# Variants of a minibinder against a bacterial Cas6-domain protein

The target is a bacterial CRISPR associated protein Cas6 C-terminal domain-containing protein.

Target sequence: MHRIRISLPKRQYARYRHLDLLHDALINAWTAAGADAAQVLGKNAAPWTFATLGGRRGNEGWVHTLVVSTSDSVLAGFLARFDPVDIRQARAVTAEMVDFSAAEIIPEPNPVPPLEGVMGVLLLSPLVISQRQGGQRVWYQQLGTFDLSAAVNARLSRIAGRRVGLHVEPDSLYLRANPKHSVLVSLKRMENGRHAFVIGMSAPLVLAGTEEDLQLAWYAGIGEKTRNGFGCLGLLERGVGR

Starting binder sequence: MTFEELYKEAVELAREEKYDVRRLRAFLYGLLSYRGDDLFENGPYPFDDEDYEKIMKRIHKVIKEYSEE

All structures and effects on binding here are a model's predictions, presumably reasonable but never measured.

Step 1. Following p.Arg22Phe, the complex shows greatly improved predicted binding. On binder helix 2, arginine only grazes target Val118, whereas phenylalanine rests against target Gly120. This nonpolar stretch of strand probably suits a ring better than a charge. Binder Glu17, Arg35 and Met56 also gain packing, and the variant becomes the current lead.

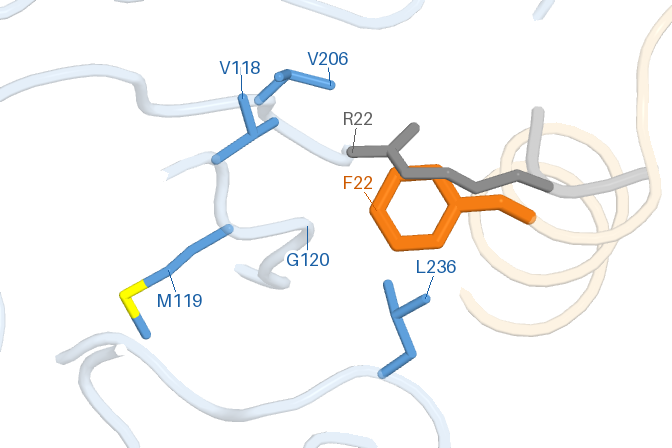
p.Arg22Phe, with the old side chain gray, the new one orange, and target residues including Val118, Gly120 and Val206 blue. Here and below, any dashes link polar atoms that lie close in one sampled model; some don't hold up in repeat predictions, and the text doesn't count them.

Step 2. The predicted outcome of p.Gly36Gln for target engagement is a loss. Glutamine at this helix 2 position merely brushes target Gly54, Gly55 and Val240. Binder Ser33 and Asp37 lose their polar links to target Arg242, which pairs with binder Asp49 instead, so the added bulk may displace that arginine. Glycine stays.

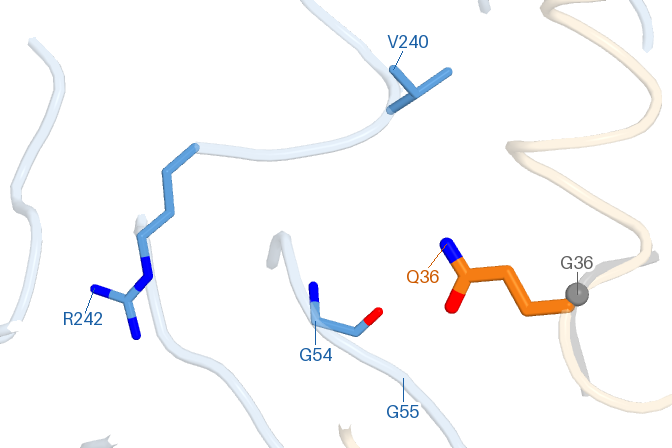
p.Gly36Gln with target Gly54, Gly55, Val240 and Arg242.

Step 3. Against the current lead, p.Gly30Ile is predicted to lose heavily on binding. Gly30, in helix 2, lies close to target Leu122, Tyr174 and Pro204. The variant cannot be placed reliably, but I suspect a branched side chain has no room where the helix approaches the target so closely.

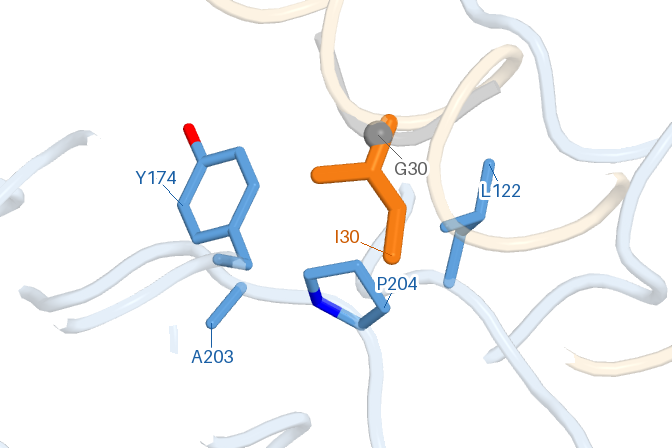
p.Gly30Ile laid onto the earlier design's pose, with target Leu122, Tyr174 and Pro204.

Step 4. The model's verdict on p.Ala14Val is severely impaired binding. Both side chains, on helix 1, make only glancing contact with target Leu173, although binder Glu17 now loses its packing there. That hardly explains so large a drop; valine's poorer fit to helices may contribute.

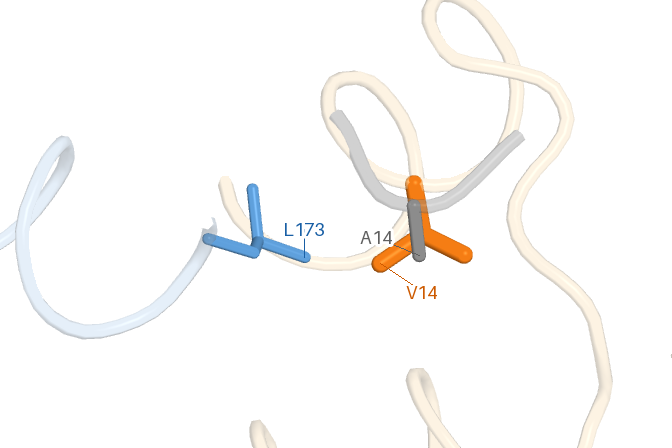
p.Ala14Val with target Leu173.

Step 5. Following p.Leu31Val, the complex shows much weaker predicted binding. Valine still meets target Tyr174 from helix 2, but despite gains elsewhere, binder Glu17 and Arg35 lose packing and Ser33 loses a backbone hydrogen bond. The shorter, beta-branched side chain may seat the helix differently.

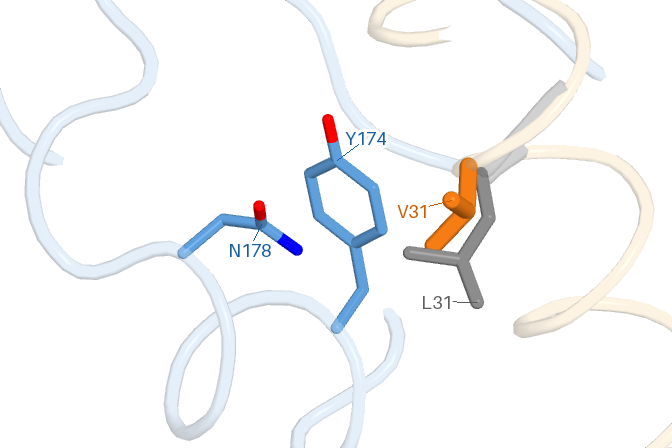
p.Leu31Val with target Tyr174 and Asn178.

Step 6. The computed outcome of p.Leu13Phe/p.Arg23Lys is a large loss. Binder position 13, in helix 1, still leans on target Leu173, and position 23, in helix 2, still skims target Asp171. Other binder contacts with target Leu173 and Arg242 disappear. Crowding by the ring is plausible, but neither mutation is tested alone.

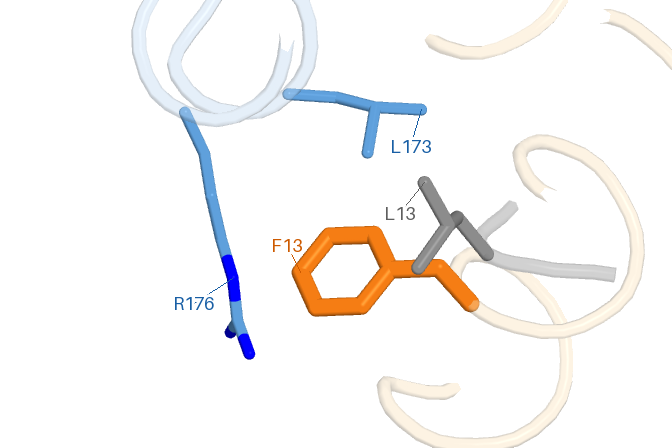
p.Leu13Phe with target Leu173 and Arg176.

Step 7. Against the current lead, p.Arg35Asn/p.Pro46Asp likely wins on modelled binding. In helix 2, Asn35 keeps arginine's hydrogen bond to target Asn178 without the packing. In the binder loop, Asp46 forms a salt bridge with target Arg11, where proline had no consistent partner. Either mutation could be responsible, and both are carried forward.

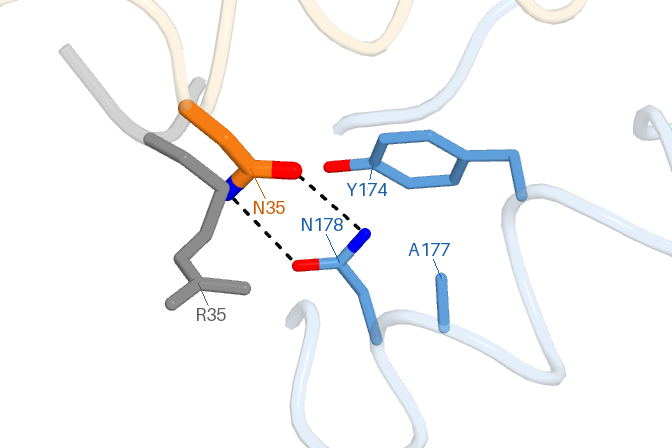
p.Arg35Asn with target Tyr174, Ala177 and Asn178.

Step 8. For p.Tyr34Thr/p.Phe47Tyr, the model predicts impaired binding. Binder Tyr34 reaches from helix 2 to target Leu122, Tyr174 and Ser202 through Pro204, and hydrogen-bonds to the target backbone at Leu123 and Ala203. Threonine offers only a hydrogen bond to target Tyr174. In the binder loop, Tyr47 loses phenylalanine's packing against target His64 and Gly241, so both sites give something up.

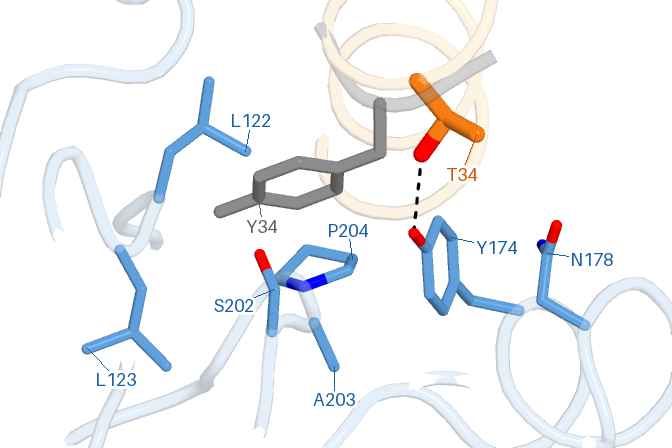
p.Tyr34Thr with target Leu122, Leu123, Tyr174, Ala203 and Pro204.

Step 9. Following p.Phe22Tyr, the complex shows weaker predicted binding. In the current lead, Phe22 covers target Val118, Met119, Gly120 and Val206, of which tyrosine retains only Val118. The hydroxyl is probably awkward to bury on this patch, consistent with arginine's poor showing here.

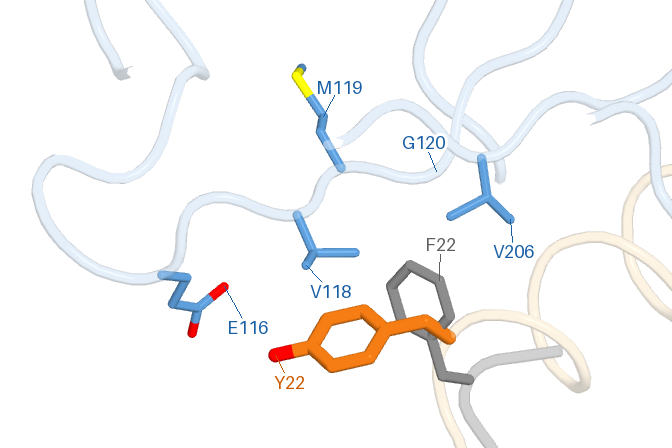
p.Phe22Tyr with target Val118, Met119, Gly120 and Val206.

Step 10. The expected outcome of p.Leu31Gly is a large loss of engagement. Removing the side chain all but abolishes contact with target Tyr174, and glycine may also loosen helix 2. Since valine fares badly too, the site seems to need leucine's reach, its preference for helices, or both.

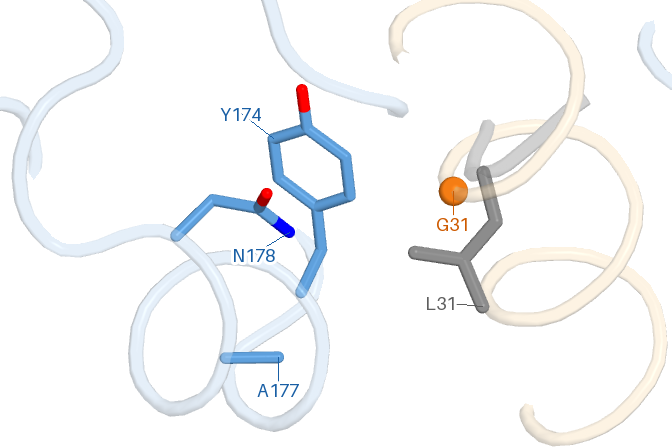
p.Leu31Gly with target Tyr174, Ala177 and Asn178.

Step 11. Against the current lead, p.Asn35His/p.Pro44Phe likely loses on predicted binding. Binder His35 packs and hydrogen-bonds with target Tyr174 and Asn178, but in the binder loop Phe44 gives up proline's contact with target Trp62, and Asp46 and Phe47 lose contacts too. A disturbed loop might outweigh the extra histidine contacts, though the effects cannot be separated.

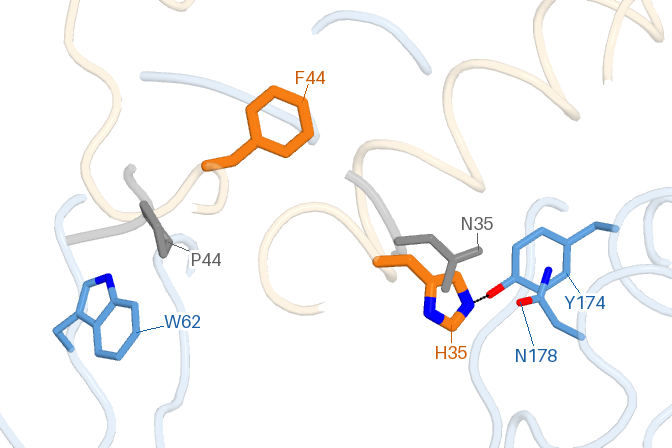
p.Asn35His/p.Pro44Phe with target Trp62, Tyr174 and Asn178.

Step 12. For p.Phe47Ser, the model predicts essentially unaltered binding. Serine gives up the ring's packing against target His64 and Gly241, and the salt bridge from binder Asp46 to target Arg11 also goes. Neither seems essential, which points toward Tyr34 as the costlier loss in step 8 without proving it. The current lead keeps Phe47.

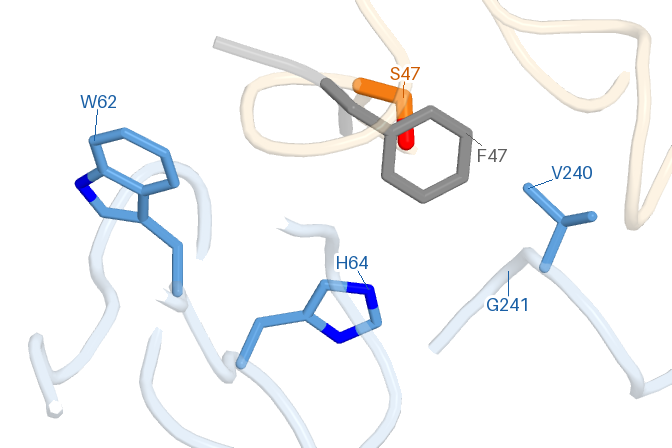
p.Phe47Ser with target Trp62, His64, Val240 and Gly241.

Step 13. Following p.Arg25Ile/p.Phe27Tyr, predicted binding is severely impaired. In helix 2 of the current lead, Arg25 lies against target Leu236 and pairs with target Glu237, while Phe27 contacts target Leu173 and Tyr174. The variant has no trustworthy placement, so a lost salt bridge and a buried hydroxyl are only candidate causes.

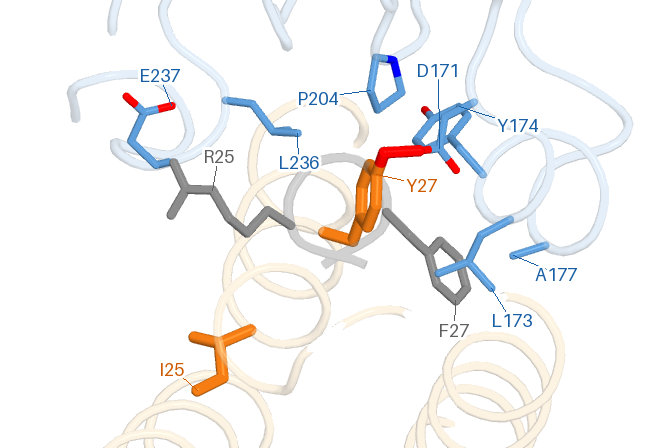
p.Arg25Ile/p.Phe27Tyr with target Leu173, Tyr174, Leu236 and Glu237.

Step 14. The modelled outcome of p.Glu17Met is a large loss. Methionine preserves the packing from helix 1 onto target Leu173 but cannot form the salt bridge with target Arg176. The charge therefore appears to matter, although binder Asp46 and Phe47 also lose contacts.

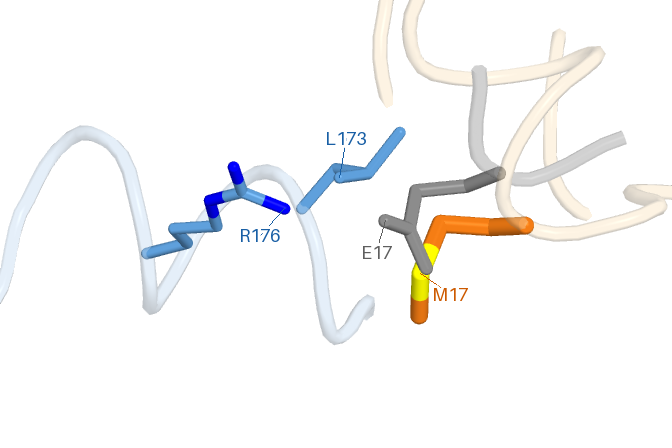
p.Glu17Met with target Leu173 and Arg176.

Step 15. Against the current lead, p.Ser33Ala is predicted to win on binding. Both residues sit against target Leu122 from helix 2, so the contacts do not explain the gain. Alanine plausibly suits a nonpolar neighbor better and steadies the helix. The mutation is kept.

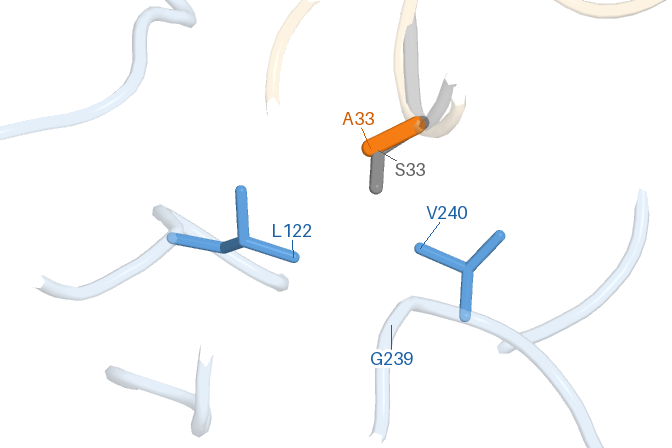
p.Ser33Ala with target Leu122, Gly239 and Val240.

Step 16. The model's verdict on p.Ala26Val is roughly unchanged binding. Valine turns light contact from helix 2 into packing against target Asp171, Pro204 and Val206, while binder Tyr34 loses its packing with target Leu122. These effects may cancel, and alanine stays.

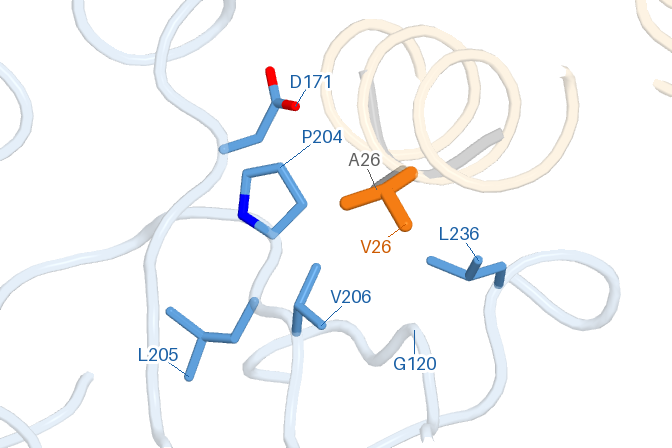
p.Ala26Val with target Asp171, Pro204 and Val206.

Step 17. Following p.His60Glu, the complex shows about the same predicted binding. In helix 3, histidine has no consistent target partner and glutamate scarcely reaches target Glu237. The position is probably too peripheral to matter much, and the mutation is not adopted.

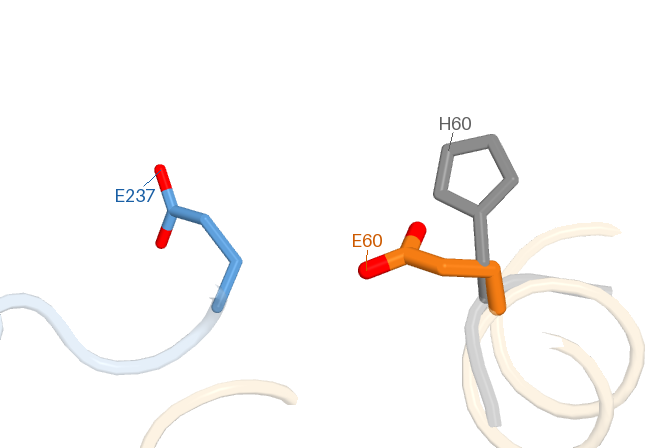
p.His60Glu with target Glu237.

Step 18. The predicted outcome of p.Tyr19Asp/p.Phe27Asp is a large loss. Tyr19, in the binder's first loop, hydrogen-bonds to target Asp171, Ser172 and the Leu173 backbone, and both binder rings press on that leucine. No dependable pose emerges for the variant. Trading aromatic packing for negative charges near target Asp171 is presumably unfavorable, though each mutation's share is unknown.

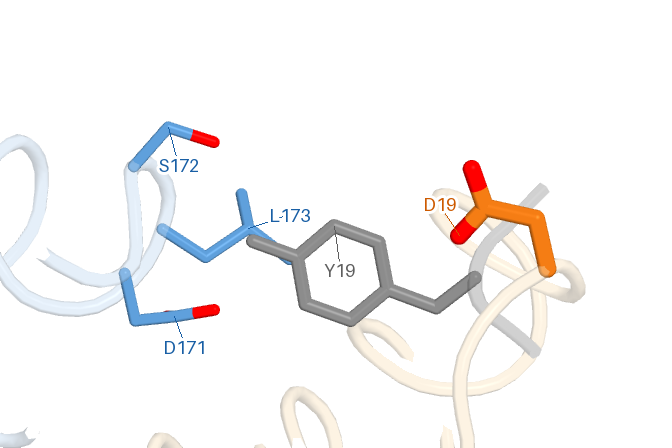
p.Tyr19Asp laid onto the earlier design's pose, with target Asp171, Ser172 and Leu173.

The best design overall comes from step 15 and carries p.Arg22Phe/p.Ser33Ala/p.Arg35Asn/p.Pro46Asp. Its interface is modelled with confidence, and its predicted binding is far better than that of the start.

Final binder sequence: MTFEELYKEAVELAREEKYDVFRLRAFLYGLLAYNGDDLFENGPYDFDDEDYEKIMKRIHKVIKEYSEE

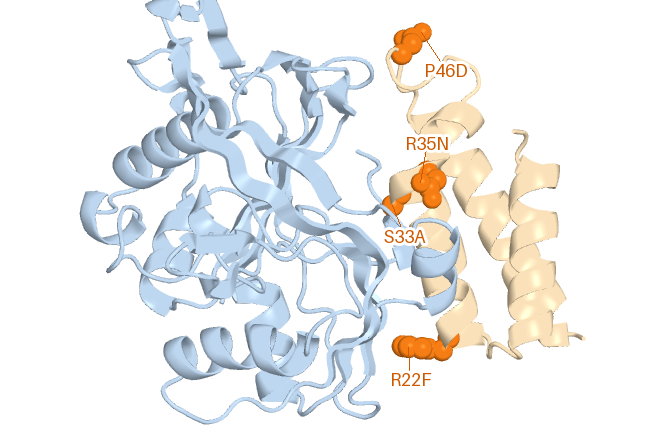
The final complex, with the target pale blue, the binder pale orange, and side chains that differ from the start as orange spheres.

The predictions favor a binder that lays helix 2 closely against the target. Binder Phe22 suits the nonpolar patch around target Val118, Phe27 and Leu31 meet target Tyr174, and Tyr34 combines aromatic packing with hydrogen bonds to the target backbone. Between these larger side chains, small Gly30 and Ala33 are favored near target Leu122.

Around that core, the favored binder offers acidic Glu17 to target Arg176, Tyr19 to target Asp171 and Ser172, basic Arg25 to target Glu237, and polar Asn35 to target Asn178, though only Glu17 among these is tested alone. Binder positions 26, 47 and 60 tolerate the single mutations tried. The predictions argue against added bulk at binder positions 14, 30 and 36, polar groups at 22, a shorter side chain at 31, and loss of the charge at 17.